Reshaping a nanobody against a HalX domain

Our target is a HalX domain-containing protein from Halobacteria, or possibly one domain of it: MLFDEVTDLIDDHSRDELESQLTELRDEQEELAAGYDVESLDEFREQLAEENFSAAELRERRNVIATWEAINTELGLVKHALQLYDDVVELSSPRTDSHSTLA

Our binder is a nanobody, numbered sequentially along its chain, which starts as: QVQLVESGGGLVQAGGSLRLSCAASGFTISDYNTHWYRQAPGKEREWVAAINKNGGSTHYADSVKGRFTISRDNAKNTVYLQMNSLKPEDTAVYYCNVRTLFLFLNGEDYWGQGTQVTVSA

Structure prediction before any mutation:
Amino acid sequence: MLFDEVTDLIDDHSRDELESQLTELRDEQEELAAGYDVESLDEFREQLAEENFSAAELRERRNVIATWEAINTELGLVKHALQLYDDVVELSSPRTDSHSTLA
Amino acid sequence: QVQLVESGGGLVQAGGSLRLSCAASGFTISDYNTHWYRQAPGKEREWVAAINKNGGSTHYADSVKGRFTISRDNAKNTVYLQMNSLKPEDTAVYYCNVRTLFLFLNGEDYWGQGTQVTVSA
């Protein structure tokens, strides 16, 4: 369940660590986009459908899609975890270390 | 045969400095994200710093920002934590952690044995 994954992130990681992870996930997403000269996963999928790739290239690109999908999923979960951090900590255990909030 | 070995801990006076090392064997450490954590007796483990794979961007917990610096020497396959302006509150066992998968939710990770840092008043 999506809520269970959000609470697991909060239970296992500090706010500072989650903020660091958010930055890393965005950097990886941008690196993938720049590396394939696209702006999004949707555009990357369109290239795959429109071009003739070898079997090895198709396998590589399908692995990239899986990685990109996982990045996008975790990015959303980390954003939610940061939004909900104080509320979940109050329900289960004390303290937050920080007042910083991601937009 | 992945192995991480921390070293460089010890006893130091407040205001002093130590450099911790995390030496990796069986893999290339720069291909993975490396973290330092610490744990004082009776407390939960606390995330301290990270150096990310490839480009090596660095991140720090607010409690250590400006005092600690994480770095990597690829030729020695080693990650370092330079700790300056040490305080008694920094007393803990320090652990190196490598995440073999980038993502937290699917991560398998490996831990070193830890190295003790004790900061006296």

The site is mostly helical and very acidic. The target offers Asp16, Glu17, Glu24, Asp27, Glu28, Glu31 and Glu74, interspersed with hydrophobic residues such as Leu9, Leu25, Ile71 and Val78. Every structure and outcome here is a model's prediction, unverified by measurement. We compare each mutant with the best design so far, the incumbent.

Here's what N33Y/S57I/F104L does to this binder: it leaves predicted affinity about unchanged. Tyr33 in CDR1 rests on the target's Glu24, which asparagine only grazed, and Ile57 in CDR2 reaches the target's Asp27. In CDR3, Leu104 keeps phenylalanine's contacts and adds the target's Leu77. The binder's Asn52 leaves Glu24, however, so gains and losses may cancel. We keep the starting design.

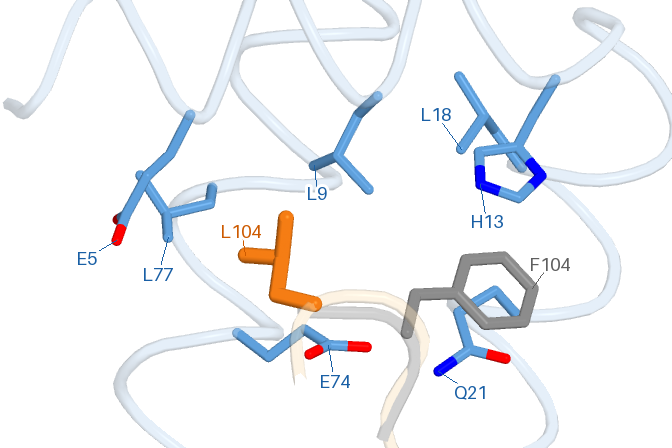
F104L beside the target's Leu9, Glu74 and Leu77, with the old side chain gray, the new one orange and target residues blue. The close-ups each come from a single predicted structure, whose polar contacts are dashed; the discussion ignores those that don't recur across predictions.

Should I29L/R99F/F102G/L103R be made, recognition of the target is predicted to deteriorate. Position 29 makes no steady contact either way. In CDR3, Phe99 gives up arginine's salt bridge to the target's Glu17, and Gly102 abandons the packing on its Leu25 and Ile71. Arg103 hydrogen-bonds to the target's His13, apparently too little compensation.

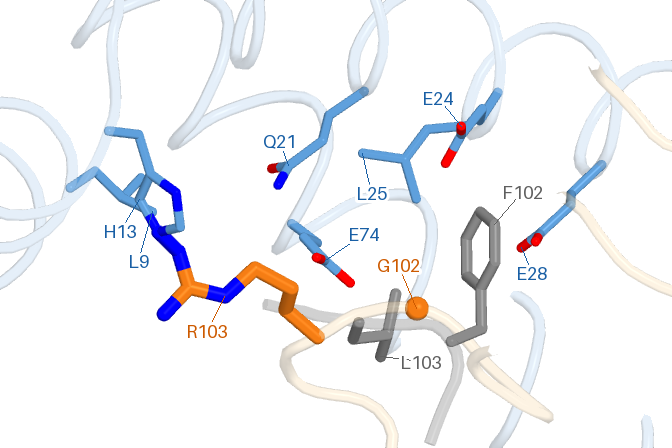
L103R and F102G near the target's His13, Leu25 and Glu74.

The likely effect of N52G/R99K/L105Y is that binding gets neither stronger nor weaker. Gly52 nearly loses the target's Glu24, and Lys99 fails to keep the bridge to its Glu17. Perhaps offsetting this, Tyr105 trades the target's Glu74 for Glu5, Leu9 and Leu77. The incumbent stays.

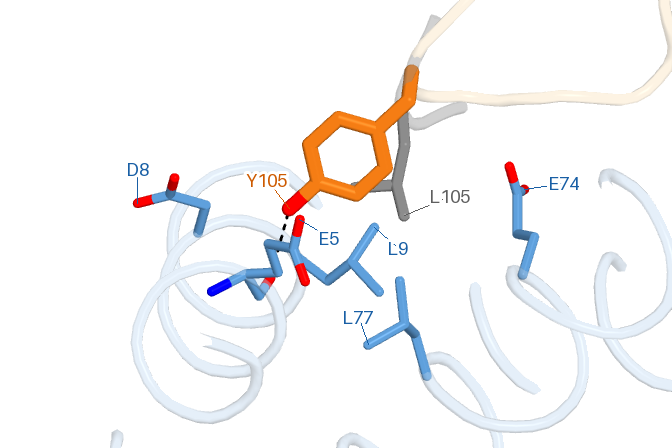
L105Y beside the target's Glu5, Leu9 and Leu77.

The L101G change seems to do little to predicted binding. Neither residue at this CDR3 position touches the target steadily. Other contacts rearrange, with the binder's Phe102 gaining a backbone hydrogen bond and Arg99 losing its salt bridge, but nothing is gained overall.

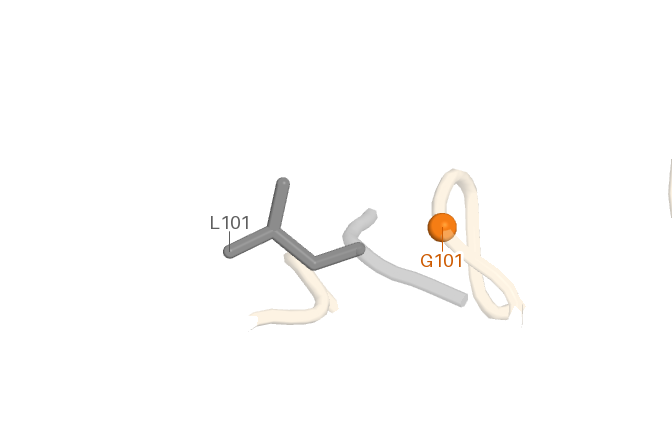
L101G, with no target residue close enough to draw.

With F102W, predicted affinity again holds about level. Tryptophan keeps phenylalanine's packing on the target's Leu25 and Ile71 and extends to Glu28. There appears to be room for a larger ring, but no reward for it.

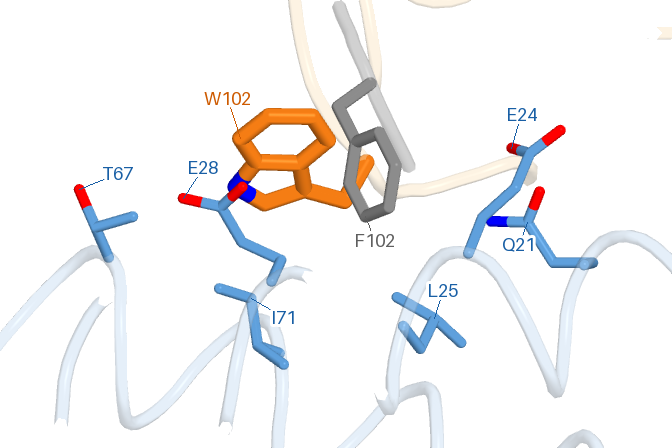
F102W among the target's Leu25, Glu28 and Ile71.

Should K53S/F102L/L103R be made, recognition is expected to deteriorate sharply. The mutant has no reliable placement on the target, so we cannot read its contacts. It removes Lys53, the CDR2 salt-bridge partner of the target's Glu28, and the ring at 102, but we cannot apportion the blame.

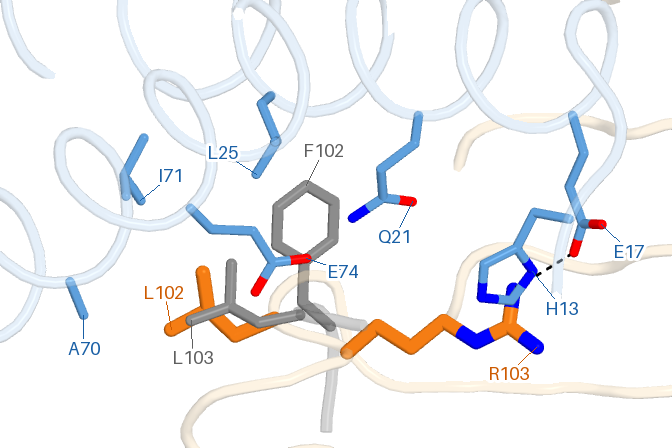
L103R and F102L with the target's Gln21, Leu25 and Ile71.

The likely effect of H59Q is that binding gets stronger. In CDR2, histidine lay against the target's Ser20 and Thr23, whereas glutamine packs only on Ser20. A flexible, neutral amide may suit these small hydroxyl-bearing residues, though the contacts alone don't explain the gain.

This mutant becomes the incumbent. In its model, the binder's Leu101 lies on the target's Leu25, Glu28 and Ile71, and Arg99 only brushes the surface.

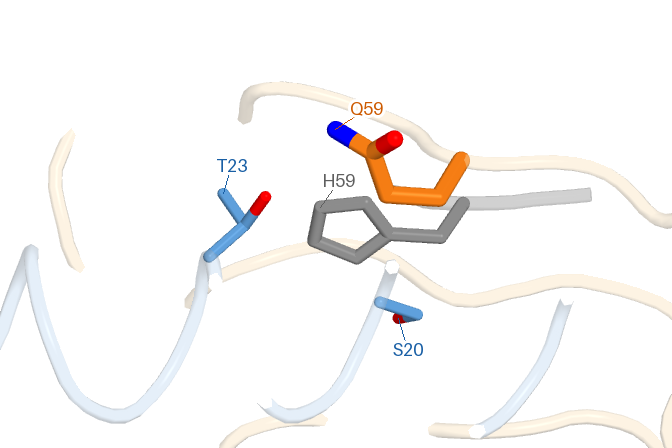
H59Q beside the target's Ser20 and Thr23.

The S57T/L101I/F104S change seems to hurt predicted binding. Thr57 hardly touches the target, and Ile101 reproduces leucine's contacts. Ser104 adds a hydrogen bond to the target's Glu74 but surrenders the packing on its Glu5, Leu9 and Leu77. That lost hydrophobic cover is the most plausible cost.

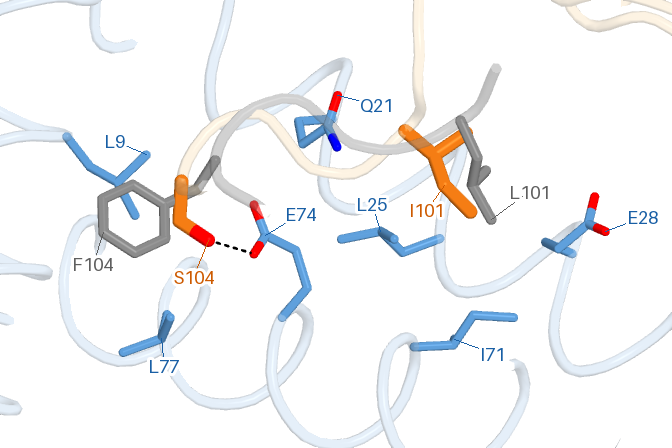
L101I and F104S with the target's Leu9, Leu25, Ile71 and Glu74.

Here's what L101Q does: it keeps predicted affinity roughly where it was. Glutamine loses all of leucine's steady contacts, while the binder's Gln59 gains a hydrogen bond to the target's Ser20 and Leu105 reaches its Leu9. Packing at 101 looks dispensable. We stay with H59Q alone.

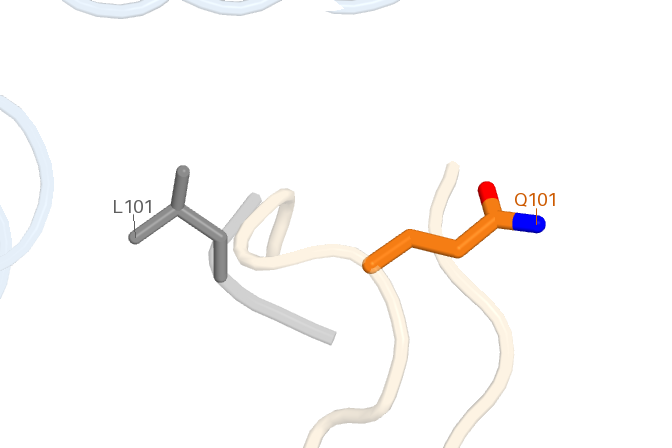
L101Q, with the old binder laid onto the new pose and no target residue close enough to draw.

Should L105V be made, recognition is predicted to continue much as before. The shorter valine loses the target's Ala70 but keeps the hydrogen bond to its Glu74. That bond comes from the binder's backbone, which may be why shortening the side chain matters so little.

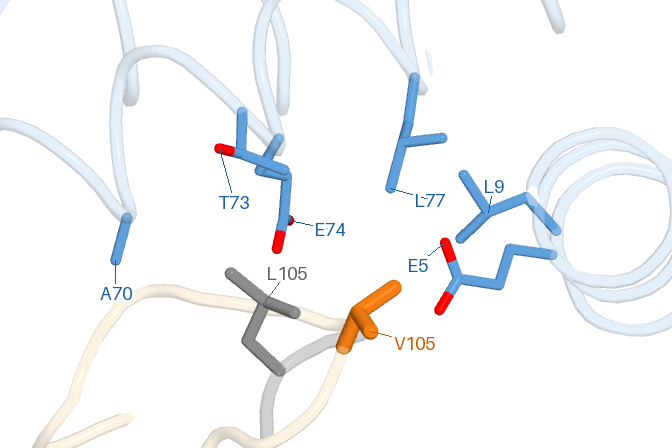
L105V near the target's Ala70 and Glu74.

The likely effect of R99H is that binding gets weaker. Arginine only skims the target's Glu17, Gln21 and Glu24, and histidine makes no steady contact. Charge can act without tight packing, though. Recall that lysine here appeared in a level mutant and phenylalanine in a poorer one, consistent with this acidic surface preferring a cation.

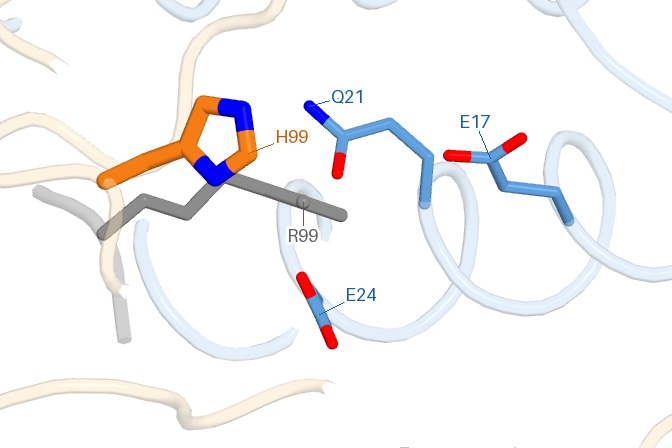
R99H near the target's Glu17, Gln21 and Glu24.

The S57L/Q59H/F102L/L103R change seems to hurt predicted binding a great deal. Leu57 packs on the target's Asp27, and Arg103 forms a salt bridge with its Glu17. Yet Leu102 no longer reaches the target's Leu25, and His59 undoes our earlier gain. An attractive new salt bridge does not guarantee a better design.

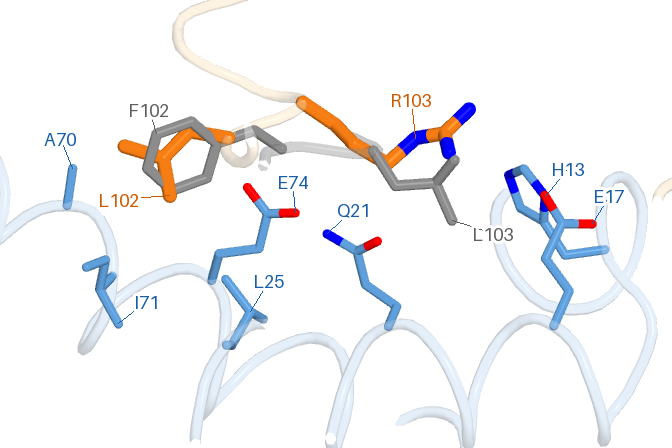
F102L and L103R with the target's Glu17, Gln21, Ile71 and Glu74.

Here's what N52L/N54G/F102R does to this binder: it raises predicted affinity. The pose shifts. In CDR2, positions 52 and 54 give up hydrogen bonds to the target's Asp27 and Glu31, and Leu52 packs on its Glu24 instead. Arg102 lies along the target's Leu32 and Ile71 and forms salt bridges with Glu28 and Glu31.

Arginine's hydrocarbon stem and charged tip suit a hydrophobic patch edged with acids, although no mutant isolates its contribution. All three mutations go forward.

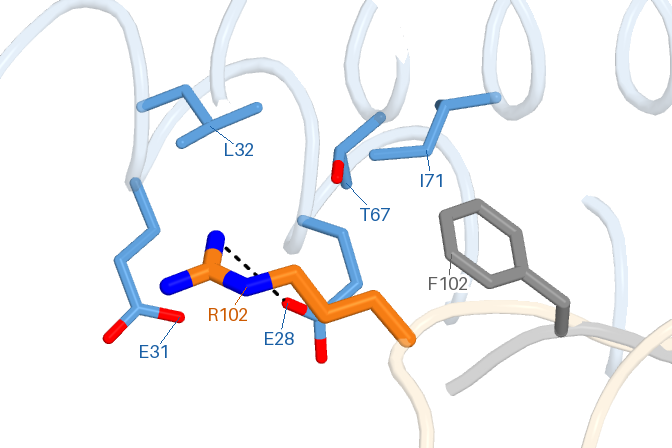
F102R among the target's Glu28, Glu31, Leu32 and Ile71, with the old binder laid onto the new pose.

Should Q59H/F104W/D109S be made, recognition is expected to deteriorate badly. His59 loses glutamine's hydrogen bond to the target's Ser20, and position 109 stays out of contact. Phe104 had been nestled among the target's His13, Leu18, Gln21 and Val78, with its backbone bonded to Glu74. In a shifted pose, Trp104 touches only the target's Leu9 and His13. We cannot tell which mutation drives the shift.

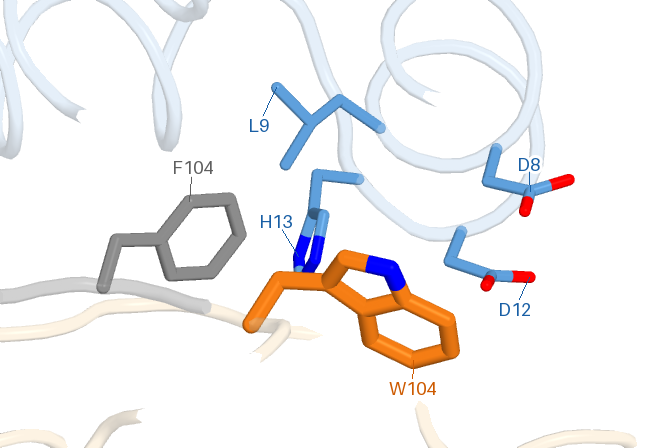
F104W near the target's Leu9 and His13, with the old binder laid onto the new pose.

The likely effect of F104D is that binding gets much weaker. Aspartate keeps none of phenylalanine's contacts, the pose moves, and even the binder's framework residues Ala61 and Asp62 stop packing on the target's Asp16. A short, negative side chain is presumably a poor fit for a partly hydrophobic pocket on an acidic protein.

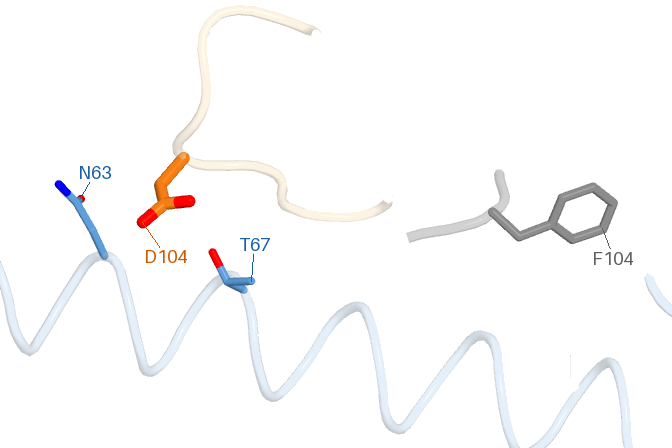
F104D near the target's Asn63 and Thr67, with the old binder laid onto the new pose.

The N33Y/G54N/L101G/F104W change seems to help predicted binding. Asn33 touched only the target's Glu24, whereas Tyr33 packs on and hydrogen-bonds with Glu24, Asp27 and Glu28. The restored Asn54 just grazes the target's Glu31, and Gly101 makes no steady contact. This time Trp104 keeps all of phenylalanine's partners and adds the target's Leu9.

Both aromatics appeared earlier in mutants that brought no gain, so their value probably depends on the surrounding residues and the pose. This is our new incumbent.

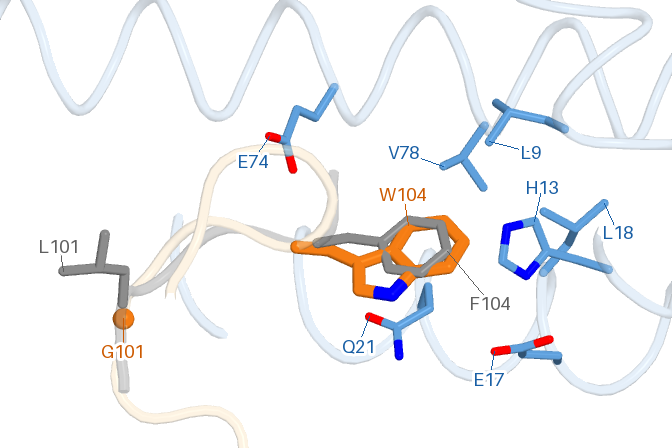
F104W and L101G with the target's Leu9, His13, Leu18, Gln21 and Val78.

With Q59K/L103H/L105H, predicted affinity falls steeply. Lys59 still lies on the target's Ser20 and Thr23, but without glutamine's hydrogen bonds. His103 loses leucine's packing on the target's Ala70, Ile71 and Glu74, and His105 lets go of Leu9 and the backbone bond to Glu74. These losses together probably loosen the grip.

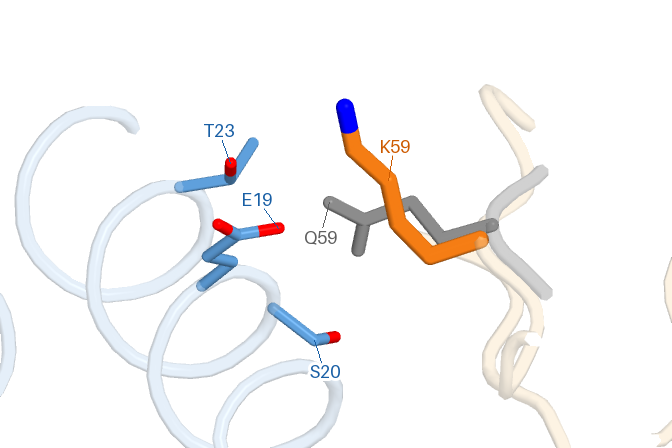
Q59K beside the target's Glu19, Ser20 and Thr23.

Should Y33N/R102G/L103P be made, recognition is predicted to deteriorate severely. Asn33 holds only the target's Glu24, and Gly102 forfeits arginine's packing and salt bridges. As the pose shifts, Pro103 lands on the target's Leu25 and Glu28, and the binder's Trp104 leaves Leu9, His13 and Leu18. Several likely anchors disappear at once.

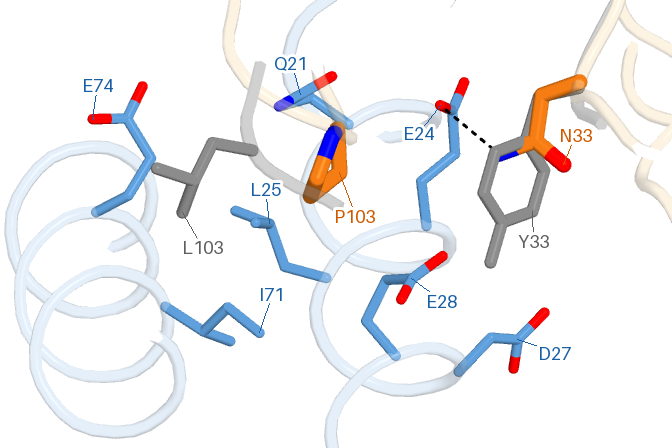
L103P and Y33N with the target's Gln21, Glu24, Leu25 and Glu28.

The likely effect of Y33Q is that binding gets far weaker. The model finds no dependable pose, so there are no new contacts to inspect. Glutamine can hydrogen-bond, but lacks the broad ring that lay across the target's Glu24, Asp27 and Glu28. This single mutation suggests that the incumbent relies heavily on its tyrosine.

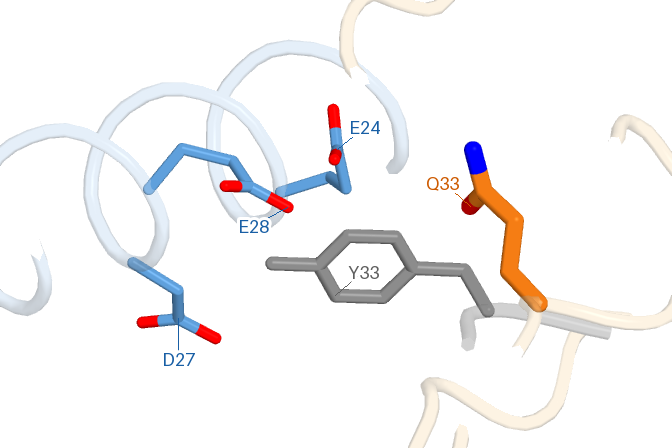
Y33Q with the target's Glu24, Asp27 and Glu28.

The best design overall therefore carries N33Y/N52L/H59Q/L101G/F102R/F104W. It has a confidently modelled interface and is predicted to bind far better than the start: QVQLVESGGGLVQAGGSLRLSCAASGFTISDYYTHWYRQAPGKEREWVAAILKNGGSTQYADSVKGRFTISRDNAKNTVYLQMNSLKPEDTAVYYCNVRTGRLWLNGEDYWGQGTQVTVSA

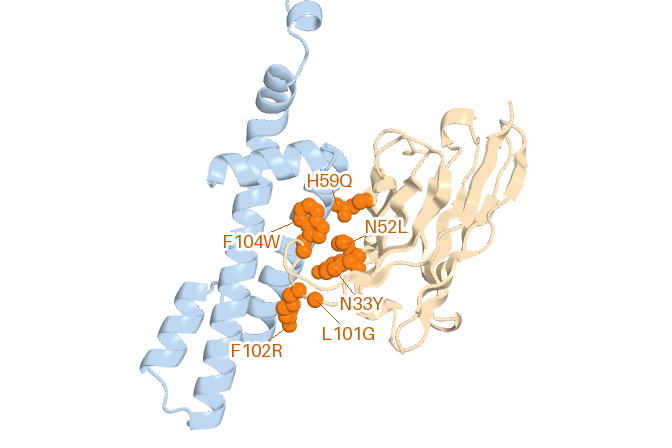
The whole final complex, with the target pale blue, the binder pale orange and side chains that differ from the start as orange spheres.

So what does this target want? Along its acidic helix, the predictions favor tyrosine at binder position 33, neutral glutamine at 59 facing the target's Ser20 and Thr23, and positive charge at 53, 99 and 102, opposite its Glu24, Glu28 and Glu31. The case for charge is most direct at 99. Beneath these, the binder's unchanged Tyr37 and Trp47 rest on the target's Glu17.

Further along CDR3, the predictions favor leucine at 103, a large hydrophobic side chain at 104 for the pocket by the target's Leu18 and Val78, and backbone hydrogen bonds from 104 to 106 onto its Glu74. Position 101 is forgiving, and 105 tolerates valine. They argue against small polar or acidic residues at 104, histidine at 59 or 99, and removing the ring at 33 once the interface depends on it. Glycine or leucine at 102, and arginine, histidine or proline at 103, also call for caution, though each appears only in combination with other mutations.